The target is the CRISPR-associated endonuclease Cas1 from Actinomycetes.

Target sequence: MYWQALASSKEFRRRPGKGTEKGGSSNRNAHLDYAYTILRGHGIRAVMAAGLSPTLGVYHRGRSNYFSLVDDLMEPYRPAIDSAVFELENDAQIEEGNVRRHLVEAASRVFSTDGLHIPSSFSSLAQQYGRYVEGEVSRLDITPWQGPF

Starting minibinder: SESDKDKIIADMKNLGNLYDDKTTADFPKKIRELYRELRKSKNKKDLIKILKELKKELSKLDDKDKDKIEESTGLSAEETIEMVKDYLLFLKSI

Modelled complex:
Amino acid sequence: MYWQALASSKEFRRRPGKGTEKGGSSNRNAHLDYAYTILRGHGIRAVMAAGLSPTLGVYHRGRSNYFSLVDDLMEPYRPAIDSAVFELENDAQIEEGNVRRHLVEAASRVFSTDGLHIPSSFSSLAQQYGRYVEGEVSRLDITPWQGPF
Amino acid sequence: SESDKDKIIADMKNLGNLYDDKTTADFPKKIRELYRELRKSKNKKDLIKILKELKKELSKLDDKDKDKIEESTGLSAEETIEMVKDYLLFLKSI
Repeated sequence: MYWQALASSKEFRRRPGKGTEKGGSSNRNAHLDYAYTILRGHGIRAVMAAGLSPTLGVYHRGRSNYFSLVDDLMEPYRPAIDSAVFELENDAQIEEGNVRRHLVEAASRVFSTDGLHIPSSFSSLAQQYGRYVEGEVSRLDITPWQGPF
Repeated sequence: SESDKDKIIADMKNLGNLYDDKTTADFPKKIRELYRELRKSKNKKDLIKILKELKKELSKLDDKDKDKIEESTGLSAEETIEMVKDYLLFLKSI
């Protein structure tokens, strides 16, 4: 439902990592995979900069899976990424530099009305998460995406 | 845990998939081969070795090759190097 409404087509099916398969949705899945990998890179930097690693003691529960935390903290940003990715024509080819440039830029857009871009927002979220798990704050405040500006 | 390691290795292979054979067609041969090896790697030790060599080879690029990377990927060569460095440091920390 969500993907079909966003794509304006009932034929789109999200299939992570399947952007090279033949079918009506393969280009969109390649676009999303590329943009999400860029977003994950921002998340890795944000999490590491916040000192969230087994060697720094932020994970007092013994957790060591940065990528699981990064994936969890990525979730607020996915709708903004999805919207920007679906600005591309359905038949846009991932091999084209202008298509990839669009996908890289999608992960760097302004996220909220306070003017923070996604990488800066992600850095702040990771820092807040660090304070939350250390007990310095009692809750994690997550800004929902409010749509395109 | 071993489940966490497997997930991390799978995510590192996604970095290699970002730089598939079509994306890297105009890259220097050594760099293309290193991205191909990244996609095929099955363990942390190999990933660290590949990323170290990739960082080294990307750092040698002249301006012409840097432009090709940006045209093909949408990332500057400097952004590409920083991503490789972040993944390398992350792998070393776990």

All structures and outcomes here are computed predictions, and none comes from an experiment.

## Round 1

Would K22Y+G74Y tighten or loosen the binder's grip on the target?

Result: Loosen it, by prediction. In the starting binder, Lys22 grazes target Glu95, while Gly74 lies near target Arg100, Arg101 and Val104. The variant cannot be placed reliably. A ring may be too bulky for the glycine's spot, but either tyrosine could be responsible.

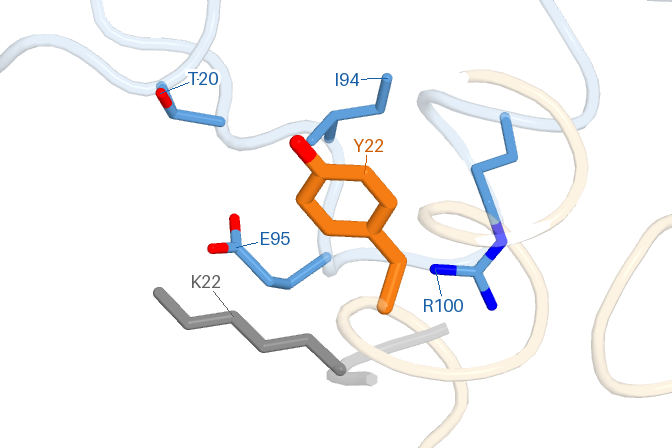
K22Y near target Glu95 and Arg100, with the old side chain gray, the new one orange and target residues blue. Each close-up shows one of several predicted models, with close polar atoms joined by dashes; the text follows the consensus of the predictions, so the two can differ.

## Round 2

Is T23S+L89Q harmful or helpful to the complex?

Result: Helpful, as modelled. Binder Ser23 keeps threonine's hydrogen bond to target Arg100, though not its packing. In helix 5, Gln89 rests against target Met48, which leucine only brushed, and binder Asp11 gains a salt bridge to target Arg40. The credit cannot be divided, and both mutations enter the working design.

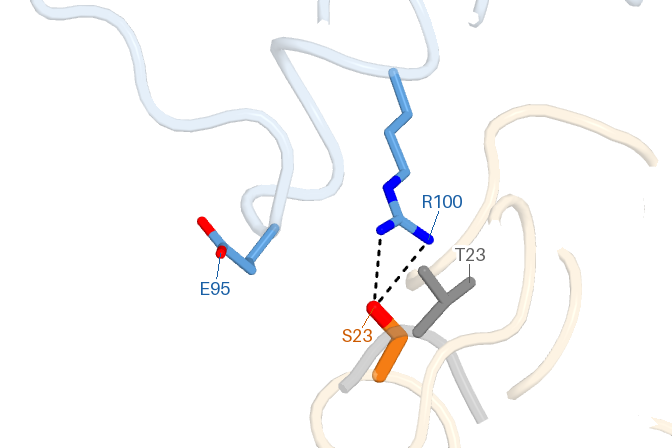
T23S beside target Glu95 and Arg100.

## Round 3

How would you describe the impact of K7G+N17D on binding?

Result: Negligible, the prediction suggests. In binder helix 1, Gly7 gives up lysine's salt bridge to target Asp71, and Asp17 loses a faint contact with target Arg100. Neither interaction seems essential. The working design stays.

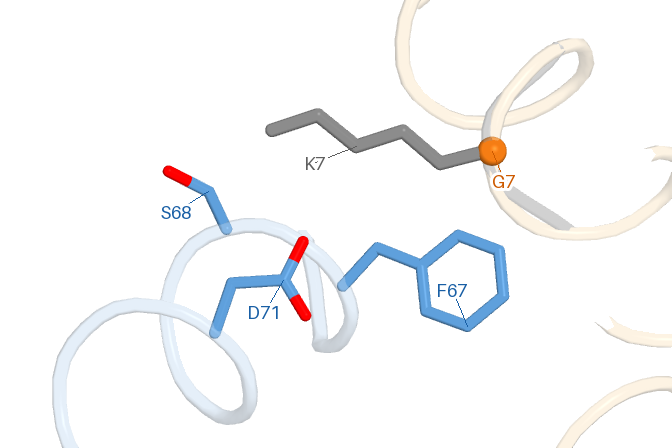
K7G near target Phe67, Ser68 and Asp71.

## Round 4

Would D11F make this binder worse or better?

Result: Much worse in predicted binding. Binder Asp11 lies against target Arg40 and pairs with its charge. Phenylalanine is larger and cannot form that salt bridge, which may be why no dependable binding mode emerges. Asp11 stays.

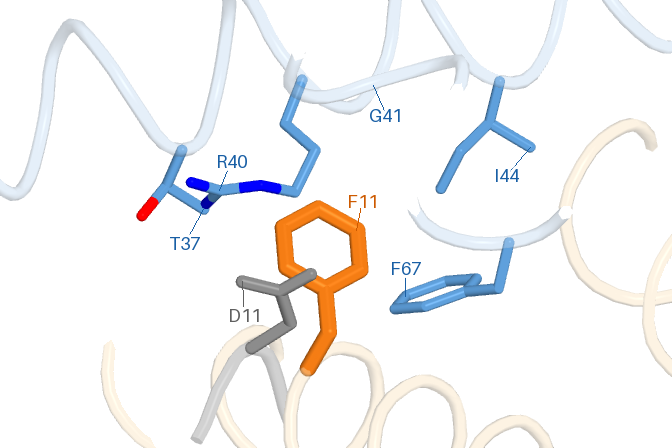
D11F among target Thr37, Arg40, Ile44 and Phe67.

## Round 5

Where does G74L+Q89I stand relative to the working design?

Result: Far behind in predicted binding, so it is dropped. The mutations replace the binder's loop glycine and the glutamine touching target Met48, and the complex becomes uncertain. As in round 1, the loop may need glycine's small size or flexibility, although position 74 never changes alone.

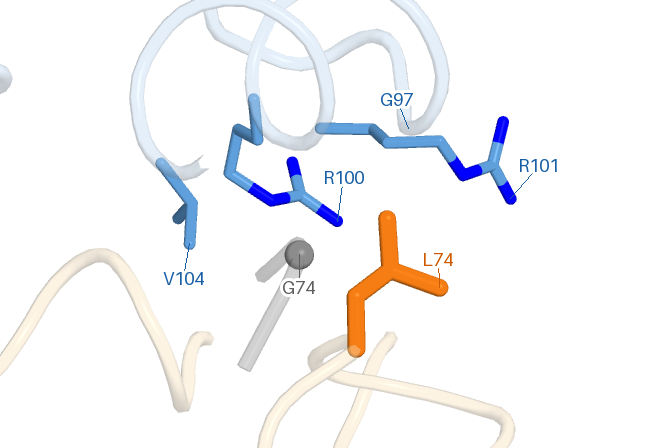
G74L near target Arg100, Arg101 and Val104.

## Round 6

Is N17D a favourable change for binding?

Result: Neutral in the prediction, and not kept. The binder's slight contact with target Arg100 disappears again, while binder Phe90 picks up target Met48. Position 17 appears to contribute little.

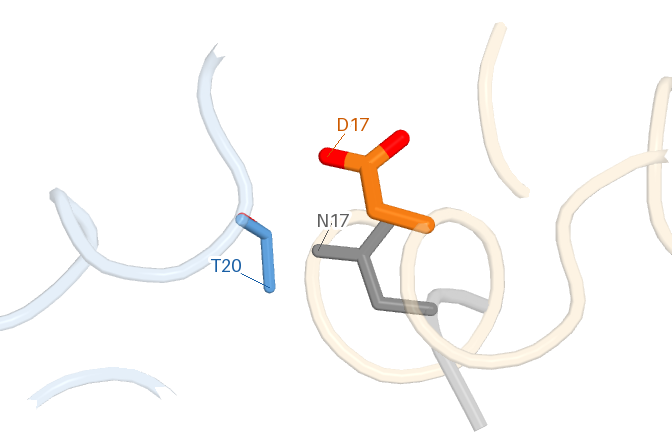
N17D with target Thr20.

## Round 7

Would D86E tighten or loosen the grip?

Result: Loosen it greatly, by prediction. Asp86, in binder helix 5, sits against target Arg45 and forms a salt bridge. Glutamate keeps the charge but is one carbon longer, and the variant has no trustworthy placement. Length probably matters here, and Asp86 stays.

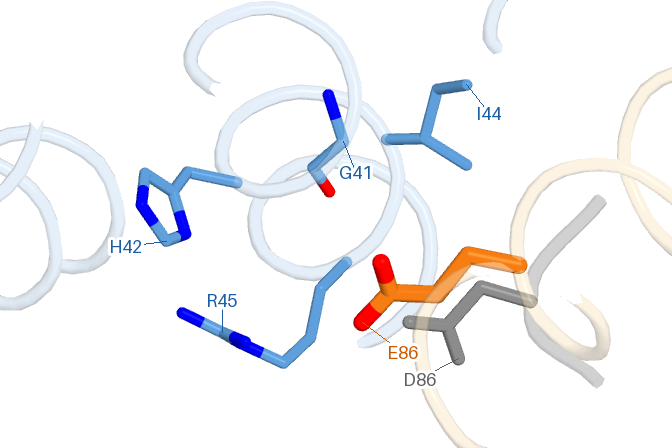
D86E near target Gly41, Ile44 and Arg45.

## Round 8

Is D20E+D86E harmful or helpful?

Result: Very harmful, as modelled, and discarded. Both binder aspartates form salt bridges, Asp20 with target Arg100 and Asp86 with target Arg45. Lengthening them leaves the complex poorly defined. D86E does that alone, so the effect of D20E is unknown.

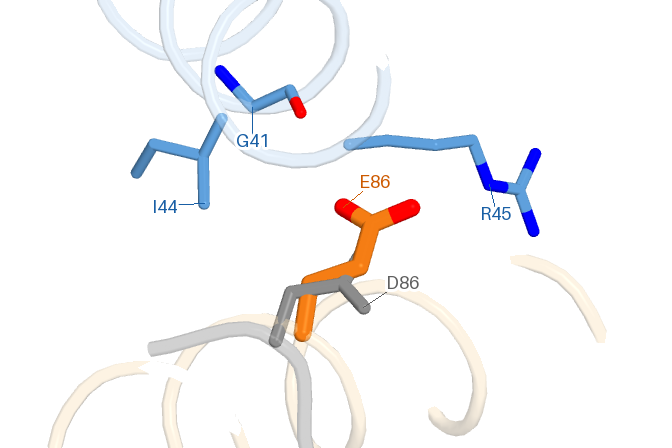
D86E beside target Ile44 and Arg45.

## Round 9

What impact does L18F have on binding?

Result: A positive one, the prediction suggests. Leucine in binder helix 1 touches target Tyr34 and Ile38. Phenylalanine leaves Ile38 but spreads across target Ala30, Asp33, Tyr34 and Ile94, keeping the backbone hydrogen bond to target Arg100. Binder Tyr19 also gains packing and a hydrogen bond with target Tyr34, though binder Phe90 loses target Tyr66. The broad ring plausibly covers this patch better, and it joins the working design.

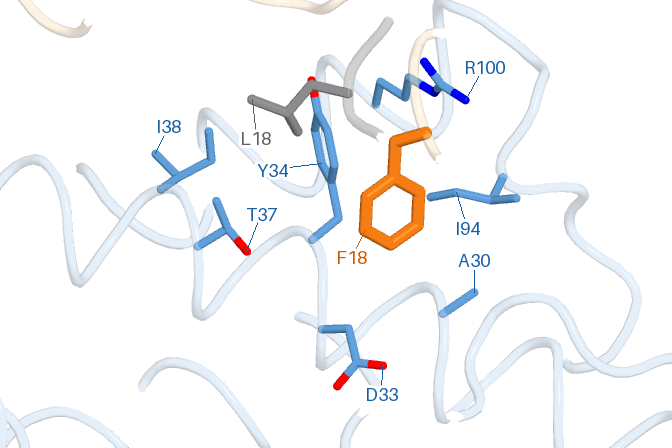
L18F among target Ala30, Asp33, Tyr34, Ile94 and Arg100.

## Round 10

Would K7N+I94H make the binder worse or better?

Result: Worse in predicted binding, so neither is kept. Binder Asn7 trades the salt bridge to target Asp71 for contact with target Phe67. At the binder's end, His94 meets target Pro54 and Tyr66, where isoleucine only skimmed target Thr55. The contacts do not explain the decline, since losing that bridge is tolerated in round 3.

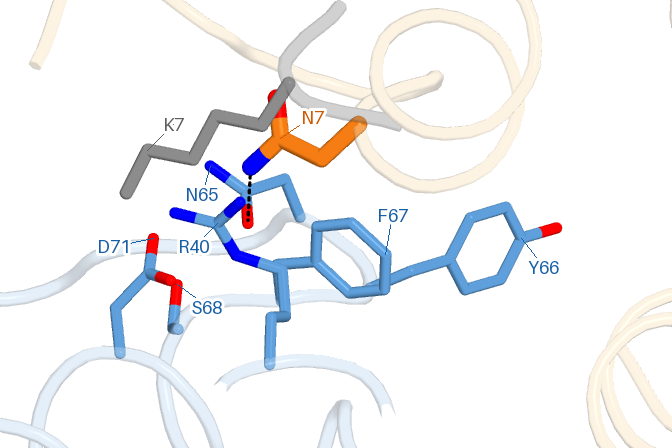
K7N near target Phe67, Ser68 and Asp71.

## Round 11

Where does T73S+D86S stand against the working design?

Result: Behind it in predicted binding, and it is set aside. Binder Ser73 preserves the backbone hydrogen bond to target Tyr34. Binder Ser86 loses the salt bridge and close fit with target Arg45, making it the likelier cause, though it is not tested alone.

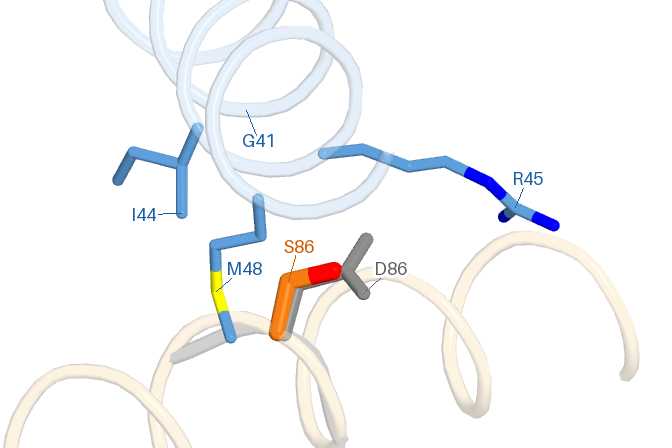
D86S near target Ile44, Arg45 and Met48.

## Round 12

Is F18V+D86A a favourable change?

Result: No, unfavourable in the prediction, and not kept. Binder Val18 still touches target Tyr34, Ile94 and Arg100, but loses Ala30, Asp33 and the backbone hydrogen bond. Binder Ala86 touches target Ile44 instead of Arg45. Either shortened side chain could account for the decline.

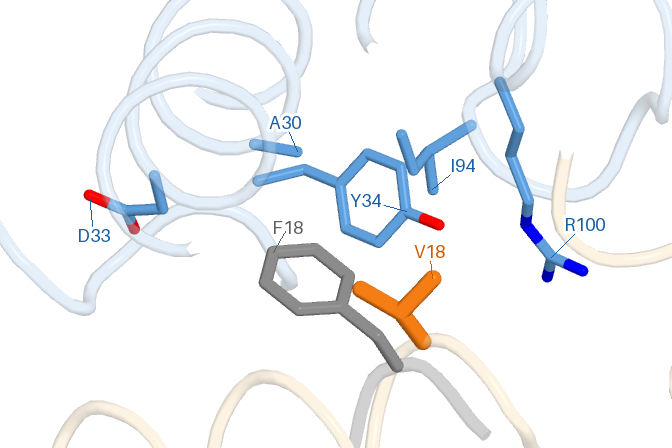
F18V among target Ala30, Asp33, Tyr34 and Ile94.

## Round 13

Would S3E+Y87F tighten or loosen the grip?

Result: Neither, by prediction. Binder Glu3 loses serine's marginal contact with target Tyr66. Binder Phe87 leans on target Ile44 as tyrosine does, suggesting that the hydroxyl is dispensable. The working design is unchanged.

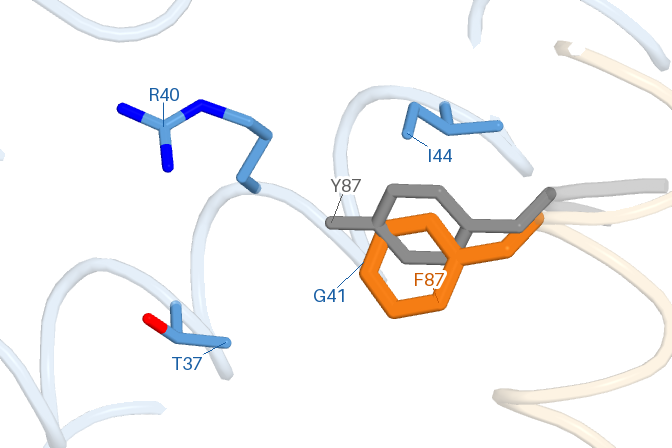
Y87F near target Arg40, Gly41 and Ile44.

## Round 14

Is I8M+E82Q harmful or helpful?

Result: Helpful, as modelled, and both are kept. In binder helix 1, the longer, flexible Met8 reaches target Phe67, whereas isoleucine only grazed target Ile44. Binder Gln82 lies against target Arg45 in place of glutamate's salt bridge. Binder Lys7 and Asp86 lose their salt bridges too, but Lys7 and Asn14 gain hydrogen bonds to target Ser68 and Thr37, respectively. A better seated helix 1 may outweigh the lost charge pairs, though neither mutation is isolated.

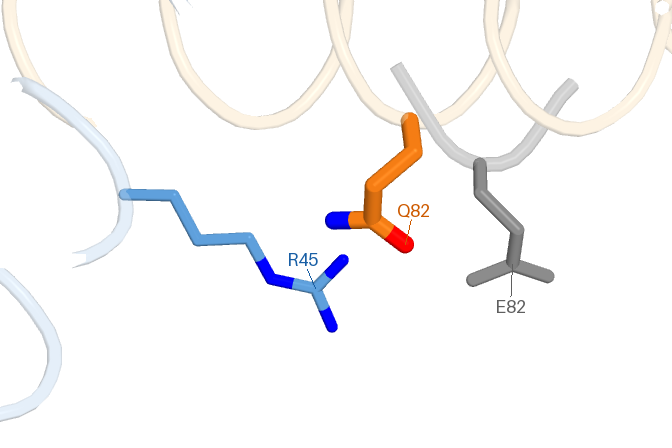
E82Q beside target Arg45.

## Round 15

How would you describe the impact of D86E+F90M?

Result: Strongly negative, the prediction suggests, and neither is kept. Binder Glu86 forms a salt bridge with target Arg45, but binder Gln82 loses its contact there. Binder Met90 keeps phenylalanine's contacts with target Ile44, Tyr66 and Phe67 but loses Met48, and binder Asp20 nears the like charge of target Glu95. Given round 7, D86E may be enough to explain the drop.

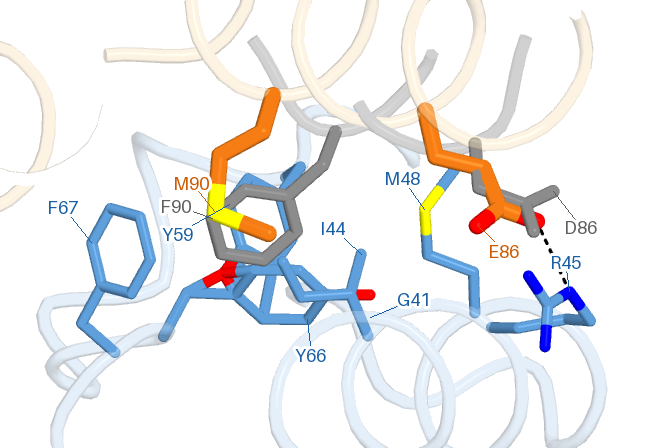
F90M and D86E near target Ile44, Arg45, Met48, Tyr66 and Phe67.

## What the predictions favour

The best design, from round 14, carries I8M+L18F+T23S+E82Q+L89Q. Its predicted binding is far better than the start's, and its modelled interface is confident.

Final sequence: SESDKDKMIADMKNLGNFYDDKSTADFPKKIRELYRELRKSKNKKDLIKILKELKKELSKLDDKDKDKIEESTGLSAEETIQMVKDYLQFLKSI

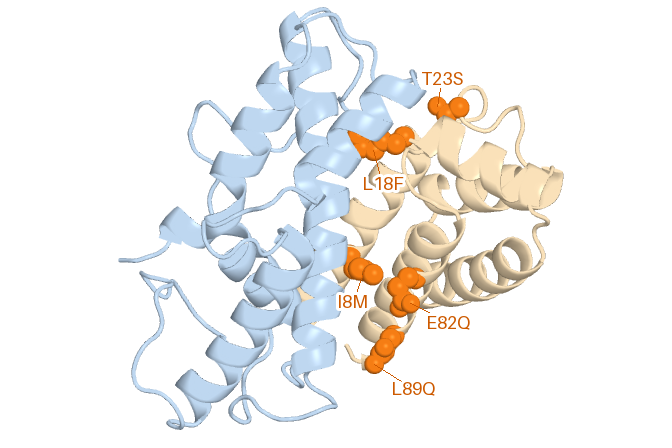
The final complex, with the target pale blue, the binder pale orange and the changed side chains as orange spheres.

The predictions favour a binder that covers the target's hydrophobic patches. Around target Tyr34, that means an aromatic ring at binder position 18, supported by Tyr19, with Leu75 against target Ile38 and Val104. Across target Ile44, Met48, Tyr66 and Phe67, the best design uses Phe90, Met8, Gln89 and a ring at 87, where tyrosine or phenylalanine serves.

At the target's arginines, the favoured binder has Asp11 paired with Arg40, a small hydroxyl side chain at 23 for Arg100, and Asp86 and Gln82 against Arg45. Fit seems to matter more there than the number of salt bridges.

The predictions argue most clearly against phenylalanine at binder position 11 and glutamate at 86. Paired mutations also suggest avoiding bulky replacements for Gly74 and smaller side chains at 18 and 86.